The target is the response regulator NasT from Jannaschia seohaensis.

Target sequence: MDDTDQFRGSGGGGRALRVLIVEDDALIAMDAELMLLDAGQHVVGIAAEEDEAVRMALIHRPDVILLDLRLAKGGCGRRVAERLAGEVDVSIIFASGNLTPVMRERLAALSPAGMLGKPYGPDQLIGAIHELA

Starting nanobody, numbered sequentially along the chain: QVQLVESGGGLVQAGGSLRLSCAASESISSFNLIGWFRQAPGPEREFVATIVIDIGRTYYRNSVKGRFTISRDNAKNTVYLQMNNMKPEDTAVYYCAAQNGPSVANPEYWDYWGQGTQVTVSS

The two are predicted to dock like this:
């Protein structure tokens, strides 16, 4: 039995998760959307800015936020997570090109569901999503 | 008023090829994305392929990757979908769509839609 097959999700009975993508690079956001669609998930929105991300999370009430740490107009994914704490019941997966041990410790205080190093591929993203299902 | 007109649909045998065209009433450079969706019997339009007009980057639904190719011709204001090695499950009404937003696959982000062209793949 191939561990990769289990990680890619064998499609066992779970419902599609509603995912909000928070990413200011449009090509990265489109790549992530396609990865999620191919895995049977639903993308409820794409936000590029901190205030937009908070607003969309409160309106759409996603199951998961895929949350980049650096955002447009000086926005910060860590602040998005802090602003949403206690406001919505959502699982947060952080994405960063710089996941140093210090950064991982700082993010761990927010009890994220996962952390992804950029660049990530489908296996890494979908694996993180399936651990929430 | 933006209009998108699909052509090239029809009947093809399994394993065959078709090329769809989507002619726009204005310059395709005025859009971020142009793409193809399809609808078989059922409620949902399924993402098929998208091209980022200014840079030519393409995205494909996994089930068509390697068989379908989206391309553009800016001089003719036209986007194409070349469909090779077609299968009965490719049977659907194919729609061209355009948008200026960032979403590859979510039909609600797509502002402009053609009327559709029927593609039927016989076994």
């Amino acid at each position: 039995m191939d561990d990769t097959d289990q990680f890619r999700g064998s499609g066992g009975g779970g419902r599609a998760l509603r995912v909000l993508i928070v990413e200011d690079d449009a090509l990265i956001a489109m790549d992530a959307e396609l990865m999620l669609l191919d895995a049977g998930q639903h993308v409820v929105g794409i936000a590029a800015e901190e205030d937009e991300a908070v607003r969309m999370a409160l309106i759409h009430r996603p199951d998961v936020i895929l949350l980049d740490l650096r955002l447009a107009k000086g926005g910060c994914g860590r602040r998005v997570a802090e602003r949403l704490a206690g406001e919505v019941d959502v699982s947060i997966i952080f994405a960063s090109g710089n996941l140093t041990p210090v950064m991982r410790e700082r993010l761990a205080a927010l009890s994220p569901a996962g952390m992804l190093g950029k660049p990530y591929g489908p296996d890494q993203l979908i694996g993180a999503i399936h651990e929430l299902a | 008023q933006v209009q998108l007109v699909e052509s090239g649909g029809g009947l093809v045998q399994a394993g065959g090829s078709l090329r769809l065209s989507c002619a726009a009433s204005e310059s395709i450079s005025s859009f971020n994305l142009i793409g193809w969706f399809r609808q078989a019997p059922g409620p949902e339009r399924e993402f098929v392929a998208t091209i980022v007009i200014d840079i030519g980057r393409t995205y494909y639904r996994n089930s068509v990757k390697g068989r379908f190719t989206i391309s553009r011709d800016n001089a003719k204001n036209t986007v194409y979908l070349q469909m090779n090695n077609m299968k009965p499950e490719d049977t659907a009404v194919y729609y061209c769509a355009a948008q200026n937003g960032p979403s590859v696959a979510n039909p609600e982000y797509w502002d402009y839609w053609g009327q559709g062209t029927q593609v039927t793949v016989s076994s």

All structures and outcomes here are computed, not measured, and real binding may differ.

## Trial 1

In the binder's CDR3, Ser103 hydrogen-bonds to the target's Glu33, and Asn106 to the backbone of its Val43. Before I order Ser103His + Asn106Tyr, does it hurt binding?

Prediction: Yes, binding suffers. The binder docks differently, with His103 grazing the target's Asp31 and Tyr106 against its Pro119. The larger rings may not fit the original site.

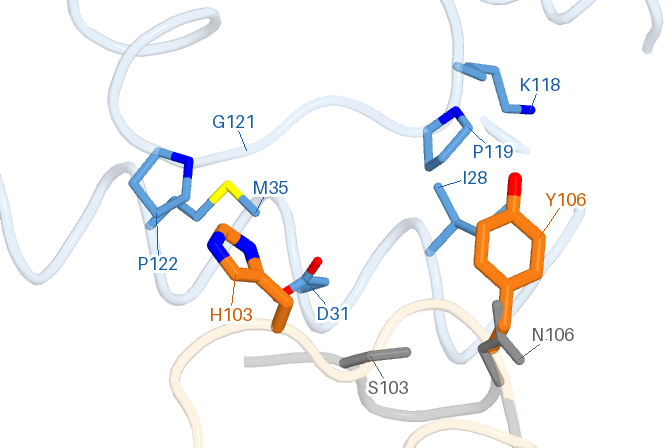
Ser103His + Asn106Tyr near target Asp31 and Pro119, with the old binder overlaid on the new pose (old side chains gray, new orange, target blue). These views use one predicted model apiece and draw its polar contacts as dashes; only those that persist from model to model count as bonds in the text.

## Trial 2

CDR3's Pro102 rests on the target's Ile46, while Val104 touches its Met30 and makes a backbone hydrogen bond with its Glu33. How should Pro102Thr + Val104Asp rank against the running best?

Prediction: Far below it. No reliable pose emerges. Both mutations bring polarity to hydrophobic contacts, and Asp104 may repel Glu33, but their effects cannot be separated.

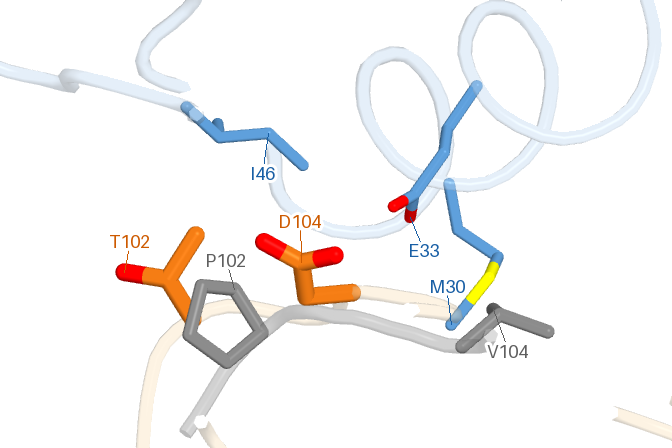
Pro102Thr + Val104Asp with target Met30, Glu33 and Ile46.

## Trial 3

CDR2's Tyr59 covers the target's helical Met30, Asp31 and Leu34, and hydrogen-bonds to Asp31. Is Tyr59Ala an upgrade?

Prediction: No, a downgrade. Ala59 reaches only Met30, which also loses contact with the binder's Leu33. A methyl group probably cannot replace the ring's broad surface and hydroxyl.

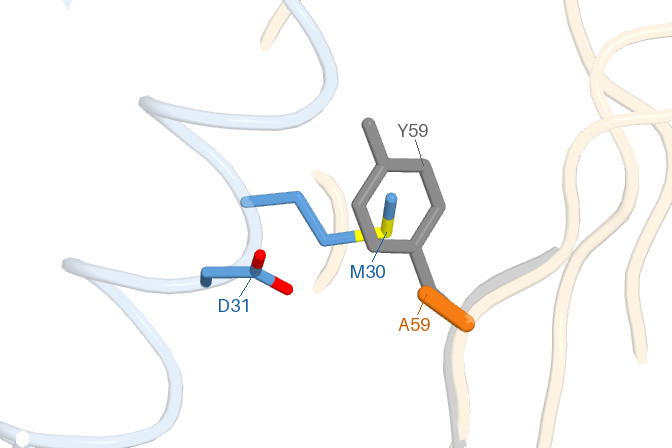
Tyr59Ala with target Met30 and Asp31, the old binder overlaid on the new pose.

## Trial 4

CDR1's Ser30 has no consistent target contact, and CDR3's Pro102 touches the target's Ile46. Does Ser30Asn + Pro102Val weaken the interaction?

Prediction: No, it tightens, and this becomes the running best. Val102 spans the target's Ala26, Met30 and Ile46, and the binder's Arg61 gains a salt bridge to target Asp38. Asn30 makes no steady contact, so valine's wider hydrophobic reach is the likelier cause, though neither mutation is tried alone.

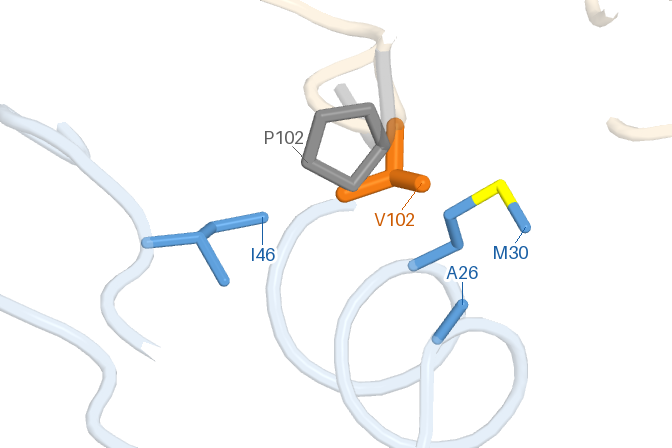
Pro102Val with target Ala26, Met30 and Ile46.

## Trial 5

CDR3's Asn106 now only brushes the target's Glu33, His42, Val43 and Val44. Would Asn106Tyr make the complex more or less stable?

Prediction: Much less stable. No dependable pose is found. Despite its light contacts, this position may lack room for a ring, which could also explain trial 1.

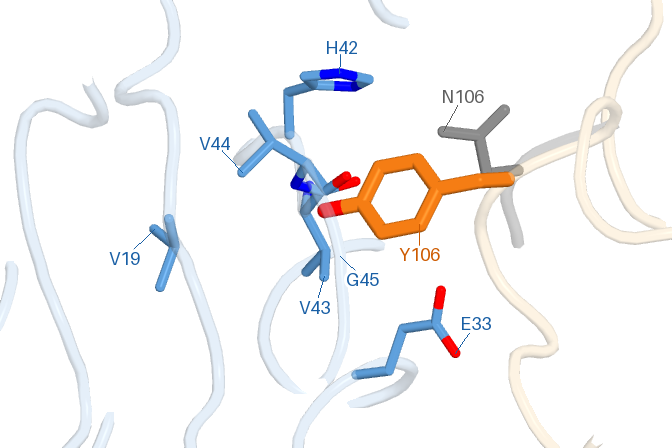
Asn106Tyr overlaid on the earlier pose, beside target Glu33 and His42 through Gly45.

## Trial 6

CDR2's Val52 lies against the target's Met30. Before I order Val52Tyr, does it hurt binding?

Prediction: No, it is essentially neutral, and Val52 stays. Tyr52 adds the target's Leu27, but the binder's Tyr59 stops packing against target Asp31. Gain and loss may cancel.

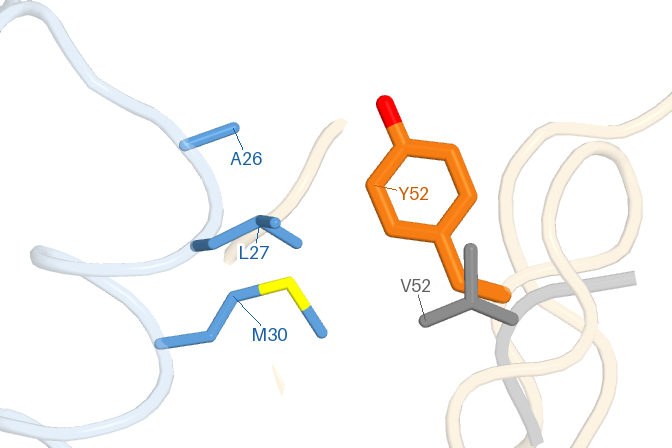
Val52Tyr with target Ala26, Leu27 and Met30.

## Trial 7

CDR2's Arg57 touches the target's Leu27 and forms a salt bridge with its Asp31, while CDR3's Ser103 hydrogen-bonds to its Glu33. Where should Arg57Gly + Ser103Val rank?

Prediction: Below the running best. Gly57 has no steady contact, Val103 rests on the target's Gly45 and Ile46, and the Arg61 salt bridge disappears. Each mutation removes a polar interaction, so either could be responsible.

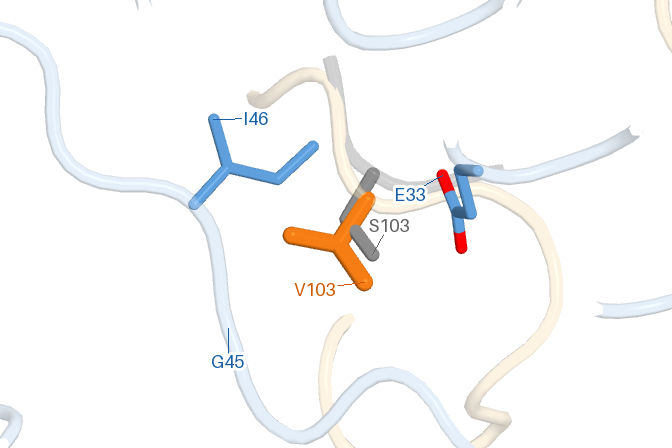
Ser103Val with target Glu33, Gly45 and Ile46.

## Trial 8

CDR3's Ser103 still hydrogen-bonds to the target's Glu33. Is Ser103Thr an upgrade?

Prediction: Yes, an upgrade, and it is carried forward. Thr103 bonds instead to the backbone of the target's Ile46, while the binder's Arg61 loses its contacts. Threonine keeps a hydroxyl, and its branching may hold that group toward the target's loop.

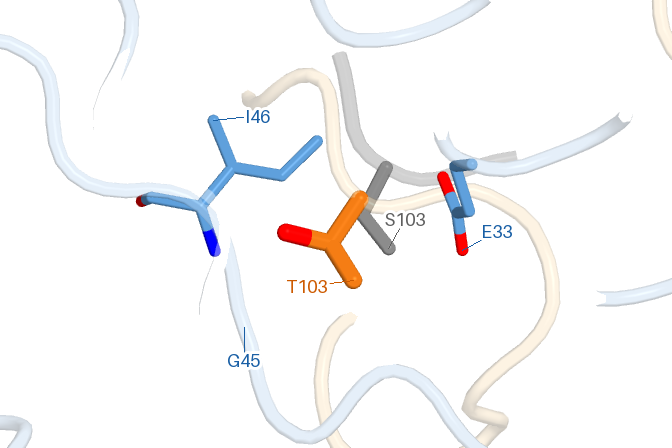
Ser103Thr with target Glu33, Gly45 and Ile46.

## Trial 9

CDR2's Tyr59 contacts the target's Met30, Asp31 and Leu34, with a hydrogen bond to Asp31. Does Tyr59His weaken the interaction?

Prediction: Yes, it weakens. His59 keeps Met30 and Leu34 but loses Asp31, and the binder's Val104 slips off Leu34. The shorter ring probably cannot reach the aspartate.

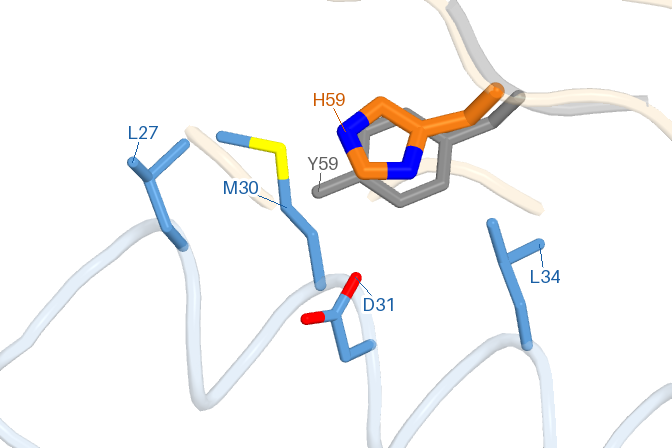
Tyr59His with target Leu27, Met30, Asp31 and Leu34.

## Trial 10

CDR3's Tyr109 lies on the target's loop residues Val44 and Gly45, hydrogen-bonding to the Val44 backbone. Would Tyr109Trp leave the complex more or less stable?

Prediction: Less stable. Trp109 keeps the bond and trades packing on Val44 for the target's Met56, while the binder's Thr103 and Asn106 gain contacts. These changes do not readily explain the decline.

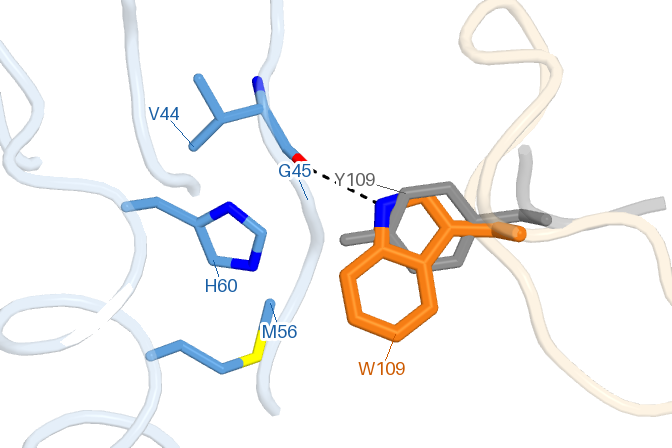
Tyr109Trp with target Val44, Gly45, Met56 and His60.

## Trial 11

CDR2's Tyr59 hydrogen-bonds to the target's Asp31, and CDR3's Ala105 touches its Leu37 and makes a backbone bond with its Glu33. Before I order Tyr59Phe + Ala105Gln, does it hurt binding?

Prediction: Yes, binding suffers. Phe59 keeps the ring's packing and adds target Leu27, but cannot hydrogen-bond to Asp31. Gln105 adds contacts with target Glu33 and Val43. The missing hydroxyl would fit trials 3 and 9, though glutamine may share the blame.

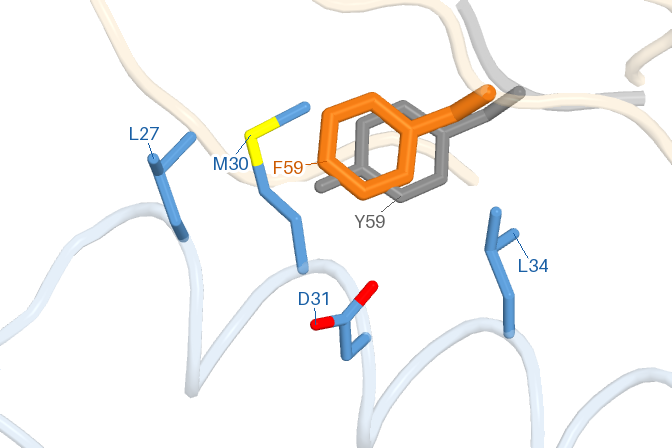
Tyr59Phe with target Leu27, Met30, Asp31 and Leu34.

## Trial 12

CDR3's Tyr109 covers the target's Val44 and Gly45 and bonds to the Val44 backbone. How should Tyr109Leu rank against the running best?

Prediction: Far below it. Leu109 merely grazes Val44, and the binder's Thr103 loses its bond to target Ile46. A flat ring with a hydrogen-bond donor seems important for holding CDR3 against this loop, with tyrosine fitting better than tryptophan.

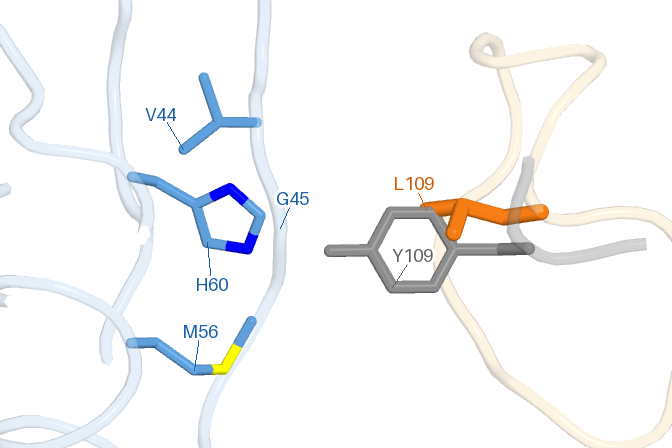
Tyr109Leu with target Val44, Gly45, Met56 and His60.

## Trial 13

CDR3's Val104 sits on the target's Met30 and Leu34, with a backbone bond to its Glu33. Is Val104Ile an upgrade?

Prediction: Yes, an upgrade, and it becomes the running best. Ile104 keeps those contacts and also packs against Glu33. Its extra carbon probably fills the helix surface more fully.

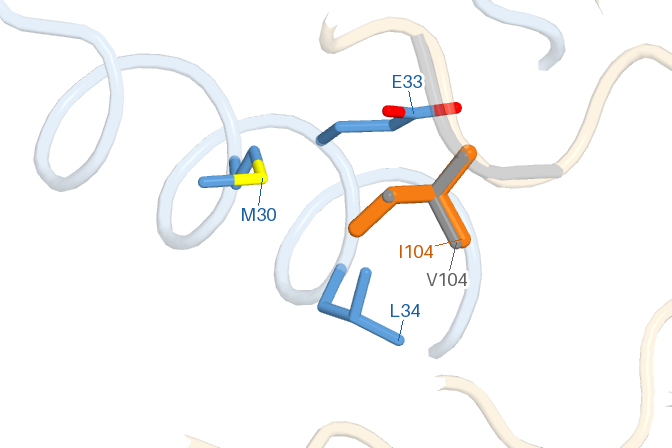
Val104Ile with target Met30, Glu33 and Leu34.

## Trial 14

CDR3's Thr103 hydrogen-bonds to the backbone of the target's Ile46. Does Thr103Asp weaken the interaction?

Prediction: Yes, greatly. Asp103 touches Ile46 without that bond and sits close to the target's Glu33, so like charges probably repel. The binder's Ile104 also loses target Leu34, and its Lys65 loses a salt bridge to target Asp38.

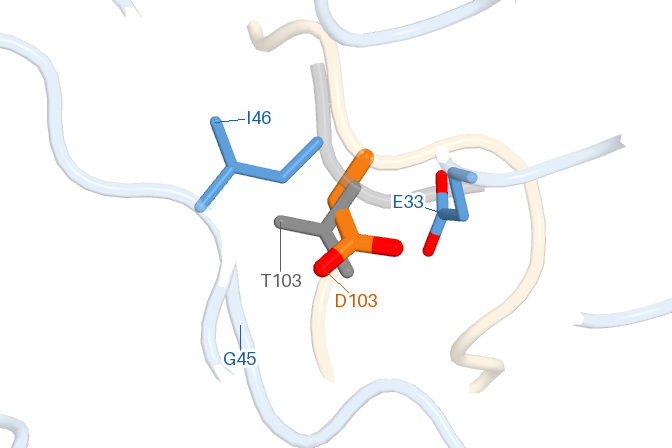
Thr103Asp with target Glu33, Gly45 and Ile46.

## Trial 15

In CDR3, Val102 touches the target's Met30 and Ile46, and Ile104 its Met30, Glu33 and Leu34. Would Val102Leu + Ile104Leu make the complex more or less stable?

Prediction: Much less stable. Leu102 trades Ile46 for target Ala26, and Leu104 loses Leu34. Leucine branches farther from the backbone, which may spoil the fit at either site.

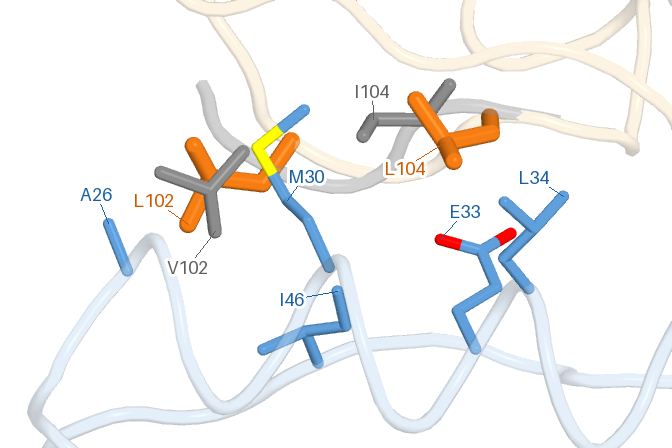
Val102Leu + Ile104Leu with target Ala26, Met30, Glu33, Leu34 and Ile46.

## Trial 16

CDR3's Ile104 spans the target's Met30, Glu33 and Leu34. Before I order Ile104Leu alone, does it hurt binding?

Prediction: Yes, binding suffers. Leu104 again misses Leu34, so shape seems to matter even at equal size. The decline is smaller than in trial 15, suggesting that Val102Leu carries its own cost.

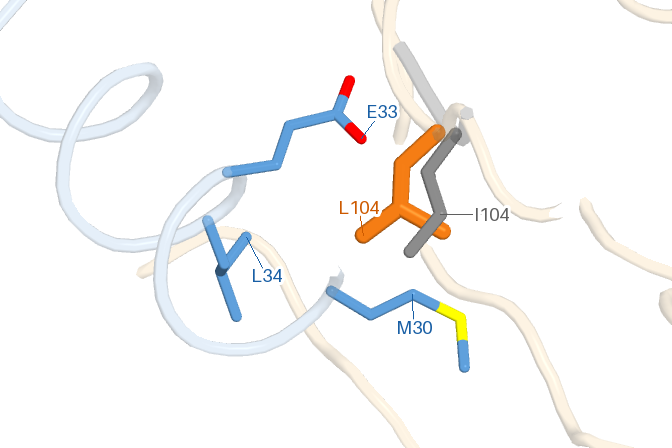
Ile104Leu with target Met30, Glu33 and Leu34.

## Trial 17

CDR3's Ile104 packs against the target's Met30, Glu33 and Leu34, with a backbone bond to Glu33. Where should Ile104Tyr rank?

Prediction: Level with the running best, so Ile104 stays. Tyr104 keeps these contacts and adds hydrogen bonds to the Met30 and Leu34 backbones, without net benefit. Bulk seems tolerated when Leu34 remains covered.

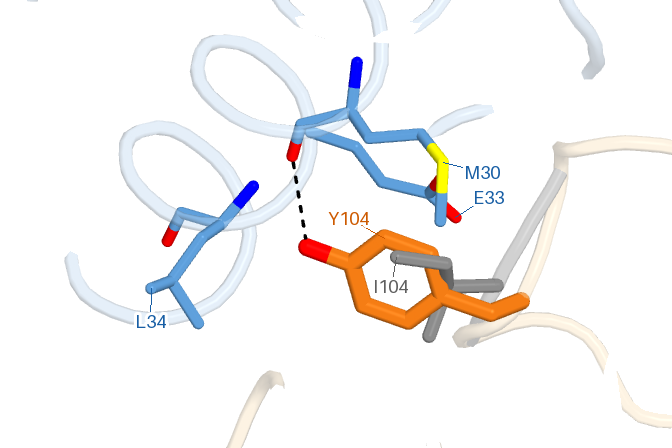
Ile104Tyr with target Met30, Glu33 and Leu34.

## What the target wants

The best design overall, from trial 13, carries Ser30Asn + Pro102Val + Ser103Thr + Val104Ile. It has a confidently modelled interface and is predicted to bind far better than the start.

Final sequence: QVQLVESGGGLVQAGGSLRLSCAASESISNFNLIGWFRQAPGPEREFVATIVIDIGRTYYRNSVKGRFTISRDNAKNTVYLQMNNMKPEDTAVYYCAAQNGVTIANPEYWDYWGQGTQVTVSS

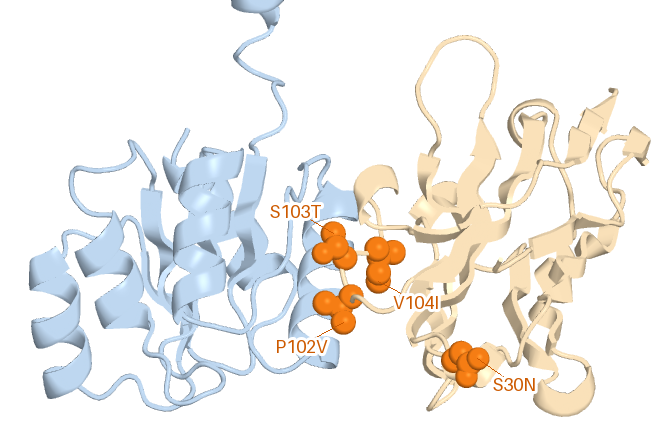
The final complex, with the target pale blue, the binder pale orange and the mutated side chains as orange spheres.

The predictions favor hydrophobic cover for the target's Met30, Leu34 and Ile46, from valine at binder position 102 and isoleucine or tyrosine at 104. They favor hydroxyl-bearing side chains at three binder sites: Tyr59 facing target Asp31, Thr103 facing the Ile46 backbone, and Tyr109 along the Val44 loop. The binder's Arg57 and Lys65 complement the target's acidic Asp31 and Asp38, though neither is tested alone.

The predictions argue against acidic side chains near the target's Glu33, leucine at binder positions 102 or 104, tyrosine at 106, and replacing Tyr59 or Tyr109. Extra contacts alone are no assurance of better predicted binding.